Designing a minibinder for HEAT repeat-containing protein 1

The starting binder covers a helical surface of HEAT repeat-containing protein 1 from Rotaria sp. Silwood2, where aromatic and aliphatic side chains lie between charged ones. Nothing here is measured: structures and binding effects alike are computed.

The target, possibly one domain of the protein: MRLSEETFRPLFYTIYEWAVYNEPPSATKEEPLWRQIHYQILLKTRSNLSKVRLATLNVLQELSRKLGMNYQSLLPEAIPFMAELMEDPNDEVEKTCHRVIVDMESTLGESLQDYFNN

The 91-residue starting binder: SVLSNMFISIMVDILLLAKTKKEAKQLGEIGLKITDFMKMVSDAKDKKEKKKIRDKARKELNKMADKVKNKKVRKKAYELIDVAIDIMKEM

Computed backbone of the complex, before any changes:
């Protein structure tokens, strides 16, 4: 991604709207930029701090709830990270990850078991 | 790029750390001001004027960050500003 005001202005508005108004963006309008943001969020699931891993799961749940069916396009990238968290050594992170997966299944109207059991 | 990934990573950290609506609003205002300065740097005619704008930006943005009471959030605000200034140097 090239460095410019035009590249970073949508990024600032995306994060600002989320932080201030709890308004995660629509994936359809800013999809390449939002995939980059989503990936940076996923990288925080590998933090050495369990509090950061837990906060990241909560953010992913908020995002999937807001995007609804539009989250399906981002889901494949999230699967490896969530699979790791399902076996997290911290009990709260591990339990939260399973709860978030169930919540995502409800939101998407489909089982995610094929992604995790194969 | 490395700077883009660093910038987004810091913004995600801020999203994870901001615990109140007031903190989120303060950080959002800093971010919006950063974009205003980035536009000014992009529109500037030469390197001398770009540097003048960057120096002003660092001073003003740090003043805004100084007002953030939470130490962890304030530290991330300074980090965001530092990376933003580095991005402006490449514009």
């Amino acid at each position: 991604m090239r460095l410019s005001e035009e590249t970073f202005r949508p990024l600032f508005y995306t994060i600002y709207e989320w932080a201030v108004y709890n308004e995660p963006p629509s994936a359809t309008k800013e999809e390449p930029l939002w995939r980059q943001i989503h990936y940076q969020i996923l990288l925080k699931t590998r933090s050495n701090l369990s509090k950061v891993r837990l906060a990241t799961l909560n953010v992913l749940q908020e995002l999937s709830r807001k995007l609804g069916m539009n989250y399906q396009s981002l889901l494949p990238e999230a699967i490896p990270f969530m699979a790791e968290l399902m076996e997290d050594p911290n009990d709260e992170v591990e339990k939260t990850c399973h709860r978030v997966i169930v919540d995502m299944e409800s939101t998407l109207g489909e089982s995610l078991q094929d992604y995790f059991n194969n | 790029s490395v700077l883009s990934n660093m910038f987004i990573s810091i913004m995600v950290d801020i999203l994870l750390l901001a615990k109140t609506k007031k903190e989120a609003k303060q950080l959002g205002e800093i971010g919006l001001k950063i974009t205003d300065f980035m536009k000014m740097v992009s529109d500037a005619k030469d390197k001398k004027e770009k540097k003048k704008i960057r120096d002003k930006a660092r001073k003003e943005l740090n003043k805004m960050a100084d007002k953030v009471k939470n130490k962890k959030v304030r530290k991330k605000a300074y980090e965001l500003i530092d990376v933003a200034i580095d991005i402006m140097k490449e514009m």

Each design edits the baseline, the best binder so far, and is compared with it.

Problem: Leucine 16, in the binder's first helix, rests against target Lys44, Ala55 and Val59. What's the likely effect of changing leucine 16 to phenylalanine?

Solution: Likely a loss in binding. No reliable pose emerges, perhaps because a rigid ring fits this spot less well than leucine.

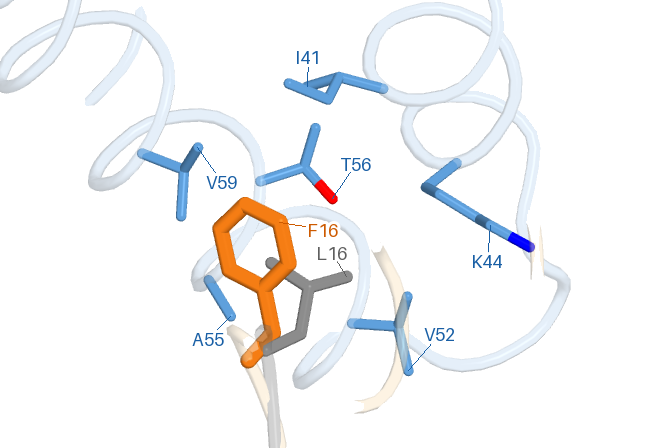
Leucine 16 to phenylalanine near target Lys44, Ala55 and Val59, with the old side chain gray, the new orange and the target blue. These views use one predicted model apiece and draw its polar contacts as dashes; some don't hold up in repeat predictions, and the text doesn't count them.

Problem: One turn earlier, binder Val12 meets target Ile41 and Lys44. Valine 12 to histidine: keep or toss?

Solution: Toss; predicted binding worsens sharply, and the binder's placement is uncertain. A larger, polar ring probably suits Ile41 poorly.

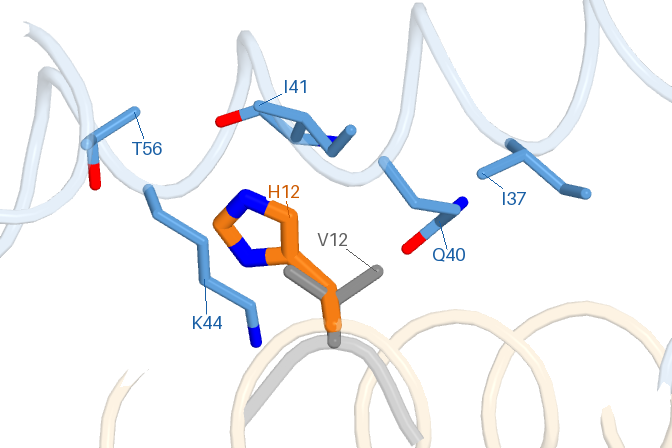
Valine 12 to histidine near target Ile41 and Lys44.

Problem: Binder Leu15 leans on target Trp18, next to Leu16 and its Lys44, Ala55 and Val59 contacts. How would leucine 15 to valine with leucine 16 to tyrosine fare?

Solution: Likely worse than the baseline, with no dependable pose. Valine may fall short or tyrosine may crowd its site; the two cannot be separated.

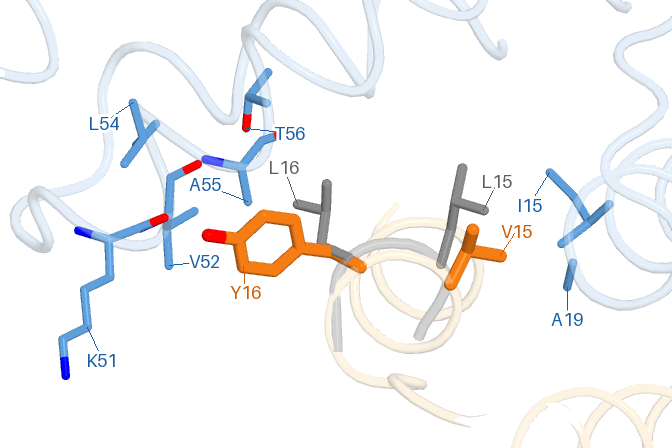
Leucine 15 to valine and leucine 16 to tyrosine near target Ile15, Ala19 and Ala55.

Problem: Binder Leu15 touches target Trp18, while Leu32, in the second helix, lies against target Tyr13 and Tyr16. Can leucine 15 to glycine with leucine 32 to serine be regarded as beneficial?

Solution: No, the pair is predicted to be strongly detrimental, leaving the pose unresolved. Both edits remove greasy bulk from aromatic partners, and glycine may also loosen the helix.

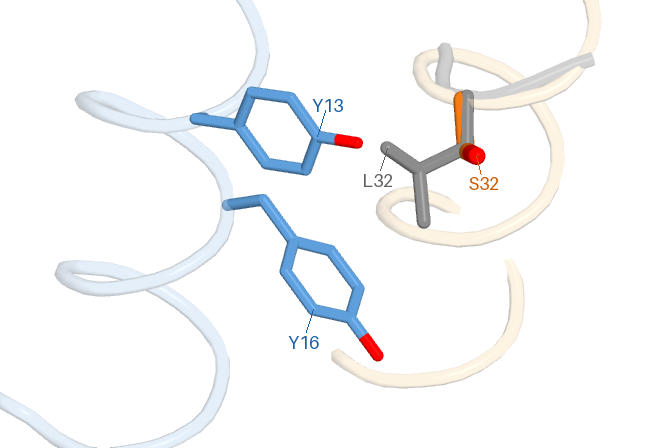
Leucine 32 to serine near target Tyr13 and Tyr16.

Problem: Back at binder Leu16, beside target Lys44, Ala55 and Val59, does leucine 16 to lysine improve or worsen binding?

Solution: It is expected to worsen it, and no clear pose forms. With the aromatic replacements also losing, the site seems to prefer a compact, uncharged side chain.

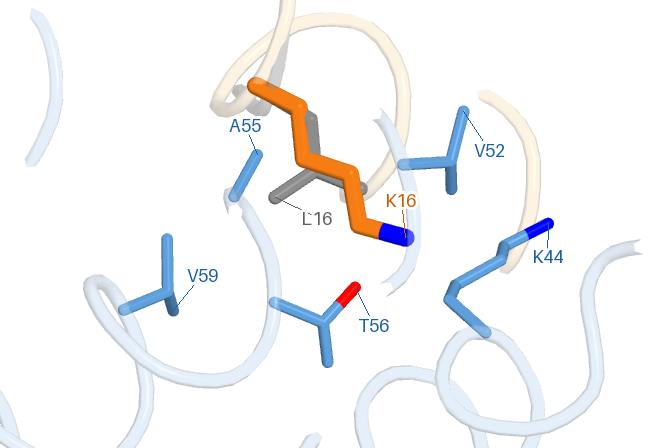
Leucine 16 to lysine near target Lys44, Ala55 and Val59.

Problem: In the first helix, binder Phe7 nestles against target Phe8, Leu11 and Phe12, and Val12 against target Ile41 and Lys44. What is the expected outcome of phenylalanine 7 to isoleucine with valine 12 to tyrosine?

Solution: Probably diminished binding, without a trustworthy pose. Lost ring packing at 7 or extra bulk at 12 could be responsible.

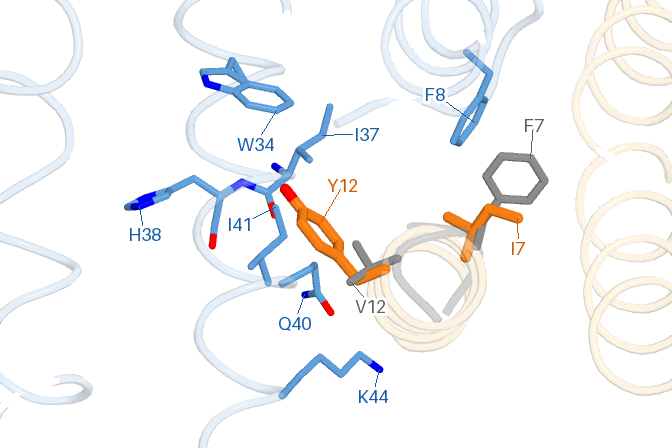
Phenylalanine 7 to isoleucine and valine 12 to tyrosine near target Phe8, Ile41 and Lys44.

Problem: Binder Phe7 and Leu15 cover target Phe8, Leu11, Phe12 and Trp18. What's the likely effect of phenylalanine 7 to tyrosine with leucine 15 to aspartate?

Solution: Likely a large loss, with placement in doubt. Both add polarity to oily contacts, and burying aspartate's charge may be especially costly.

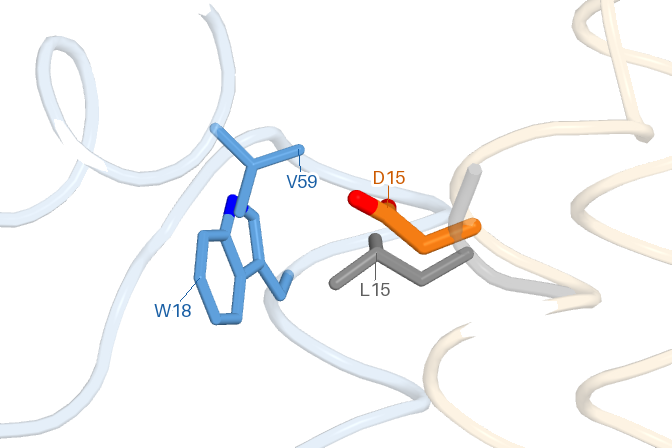
Leucine 15 to aspartate near target Trp18 and Val59.

Problem: Near the binder's start, Leu3 only grazes the target's own Leu3, while binder Val12 contacts target Ile41 and Lys44. Leucine 3 to tryptophan with valine 12 to tyrosine: keep or toss?

Solution: Toss; modelled binding worsens and no convincing pose appears. Tyrosine 12 features in two losing designs, making it a suspect, though it is never tested alone.

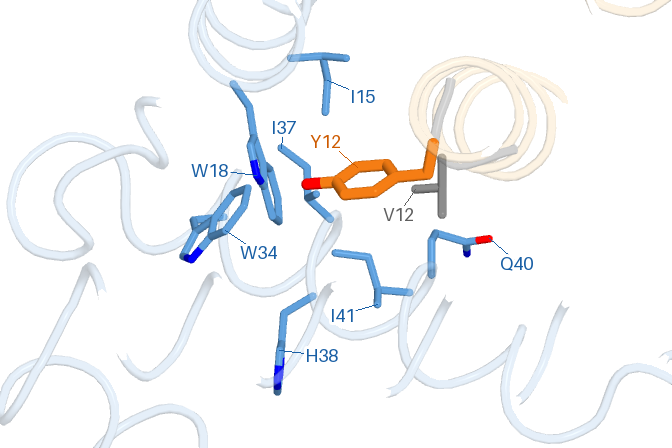
Valine 12 to tyrosine near target Ile37, Gln40 and Ile41.

Problem: In the second helix, binder Gly28 brushes target Tyr16, and binder Asp36 forms a salt bridge with target Arg9. How would glycine 28 to tryptophan with aspartate 36 to glutamine fare?

Solution: Likely worse than the baseline, with the pose unsettled. Tryptophan may be too large for the gap, and neutral glutamine cannot keep the charge pairing.

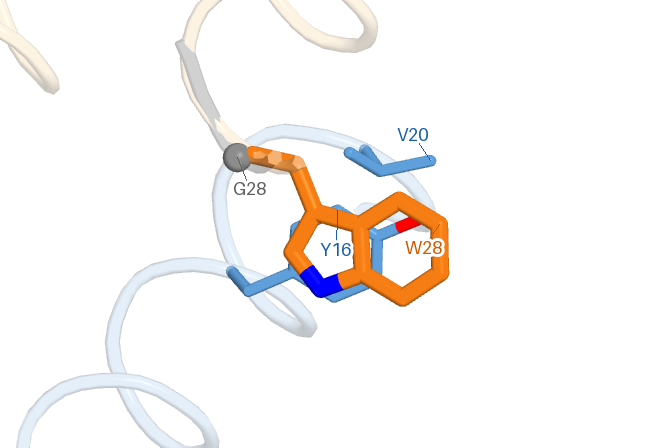
Glycine 28 to tryptophan near target Tyr16 and Val20.

Problem: Binder Val12 still adjoins target Ile41 and Lys44. Can valine 12 to glutamine be regarded as beneficial?

Solution: No, it is predicted to be highly detrimental, and yields no credible pose. Every replacement tried here is larger and more polar than valine, suggesting a snug hydrophobic site.

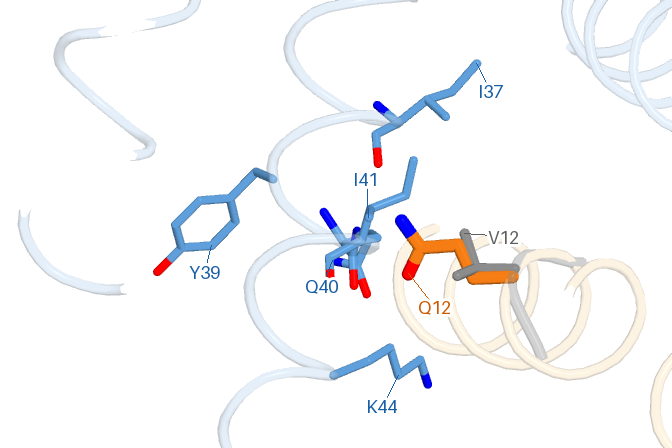
Valine 12 to glutamine near target Gln40, Ile41 and Lys44.

Problem: Met91, the binder's last residue, sits in a loop and skims target Leu3 and Ser4. Does methionine 91 to glutamine improve or worsen binding?

Solution: It improves predicted binding greatly, and this design becomes the baseline. Gln91 holds no lasting contact with the target, but binder Ile8 gains target Val59 and binder Leu27 gains target Phe12. The benefit seems indirect; the contacts do not show how the edit causes it.

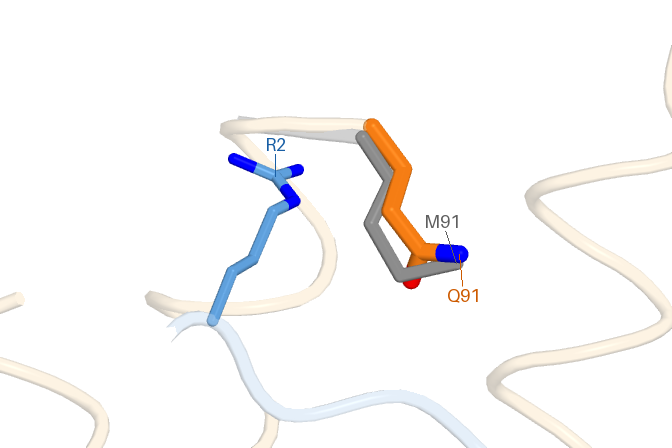
Methionine 91 to glutamine near target Arg2, with the old binder overlaid on the new pose.

Problem: Binder Phe7 now meets target Phe8 and Phe12, and Lys25, in the second helix, lies along target Tyr16 and Val20. What is the expected outcome of phenylalanine 7 to methionine with lysine 25 to histidine?

Solution: Probably much diminished binding. Met7 touches target Leu3 and Phe8 but misses Phe12, while His25 hydrogen-bonds to target Tyr16. The binder shifts, moving its Ile8 from target Asn58, Val59 and Glu62 back to Leu11, Gln36 and Gln40, its partners in the starting design. The new hydrogen bonding apparently cannot offset the disturbed packing.

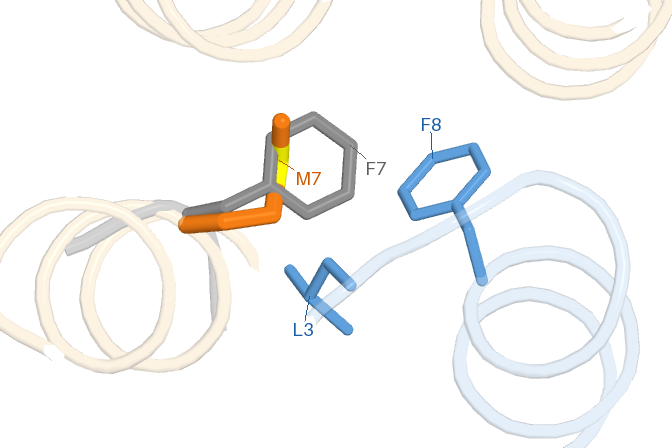
Phenylalanine 7 to methionine near target Leu3 and Phe8, with the old binder overlaid on the new pose.

Problem: Binder Ser4, in the first helix, touches target Leu3, and binder Leu32 spans target Phe12, Tyr13 and Tyr16. What's the likely effect of serine 4 to glycine with leucine 32 to aspartate?

Solution: Likely a large loss. Gly4 scarcely reaches target Leu3, Asp32 trades the three rings for a salt bridge with target Arg9, and binder Leu27 loses target Phe12. As with serine at 32, lost hydrophobic cover is a plausible cause, though neither edit is isolated.

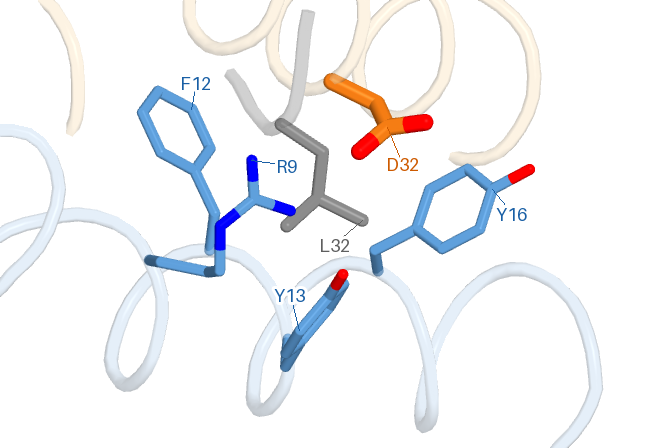
Leucine 32 to aspartate near target Arg9, Phe12, Tyr13 and Tyr16.

Problem: In the second helix, binder Leu27 contacts target Phe12 and Ile15, while Gly28 hardly meets those two or Tyr16. Leucine 27 to phenylalanine with glycine 28 to alanine: keep or toss?

Solution: Keep; predicted binding improves, and both edits join the baseline. Phe27 rests on target Phe12 and Ala28 on target Ile15 and Tyr16, although binder Leu15 loses Ile15. Alanine may fill a gap too tight for tryptophan and steady the helix, while phenylalanine offers ring-to-ring packing. Neither can claim the credit alone.

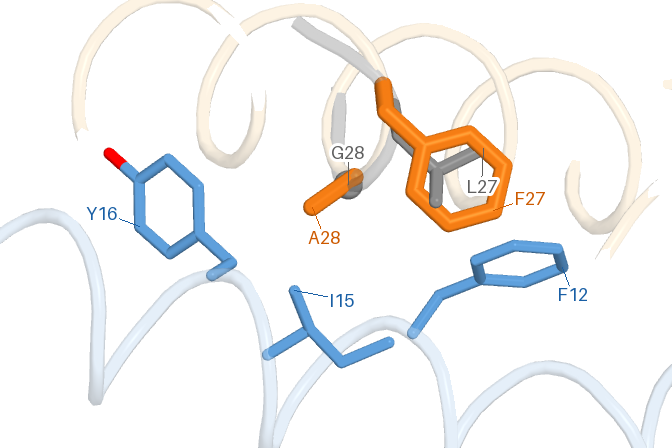
Leucine 27 to phenylalanine and glycine 28 to alanine near target Phe12, Ile15 and Tyr16.

Problem: Farther along that helix, binder Lys39 lies against target Glu5. How would lysine 39 to glutamine fare?

Solution: Likely on par with the baseline, which stays unchanged. Gln39 keeps the Glu5 contact, suggesting the positive charge matters little. Binder Ser4 gains a hydrogen bond to the backbone of target Met1, and binder Met38 and Ile87 reach target Ser4 and Leu3 respectively, without evident benefit.

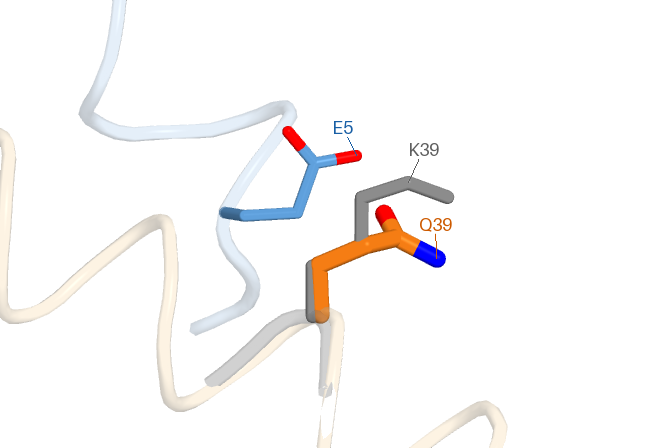
Lysine 39 to glutamine near target Glu5.

Problem: Binder Ser4 sits against target Leu3. Can serine 4 to glutamine be regarded as beneficial?

Solution: No, it is predicted to be detrimental. Gln4 meets target Arg2 instead, while binder Met38 and Ile87 pick up Leu3. The longer side chain may fit less well, but the contacts give no clear explanation.

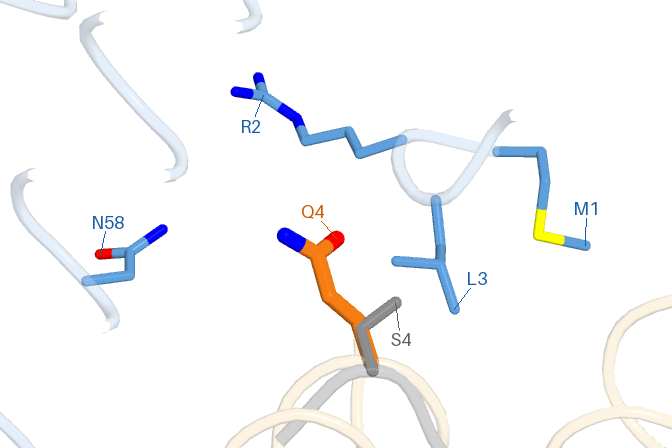
Serine 4 to glutamine near target Met1, Arg2, Leu3 and Asn58.

The best design combines methionine 91 to glutamine, leucine 27 to phenylalanine and glycine 28 to alanine. It is predicted to bind far better than the start, with a confidently modelled interface.

Its sequence: SVLSNMFISIMVDILLLAKTKKEAKQFAEIGLKITDFMKMVSDAKDKKEKKKIRDKARKELNKMADKVKNKKVRKKAYELIDVAIDIMKEQ

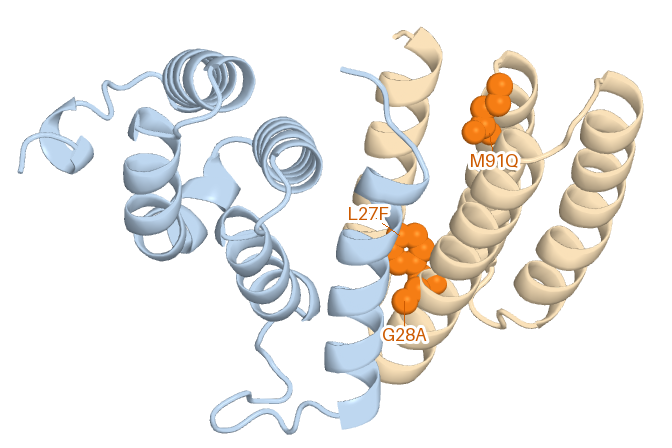
The final complex, with the target pale blue, the binder pale orange and changed side chains as orange spheres.

The predictions favor hydrophobic cover over the target's aromatic patch: binder Phe7 on Phe8 and Phe12, Phe27 on Phe12, a small Ala28 on Ile15 and Tyr16, and Leu32 across Phe12, Tyr13 and Tyr16. They also favor aliphatic side chains along the first helix, whose partners differ from those at the start. Binder Ile8 and Met11 now reach target Val59, Val12 meets Leu63, Leu15 meets Ile37, and Leu16 meets Trp34, Leu63 and Leu67.

Salt bridges flank this packing, from binder Asp13 to target Lys66 and binder Asp36 to target Arg9. Serine is favored at binder position 4 and glutamine at 91, while 39 accepts lysine or glutamine. The predictions discourage larger or polar side chains at 12 and rings or lysine at 16. Less certainly, since these edits come in pairs, they discourage replacing Phe7, shrinking or charging Leu15 or Leu32, and placing a bulky ring at 28.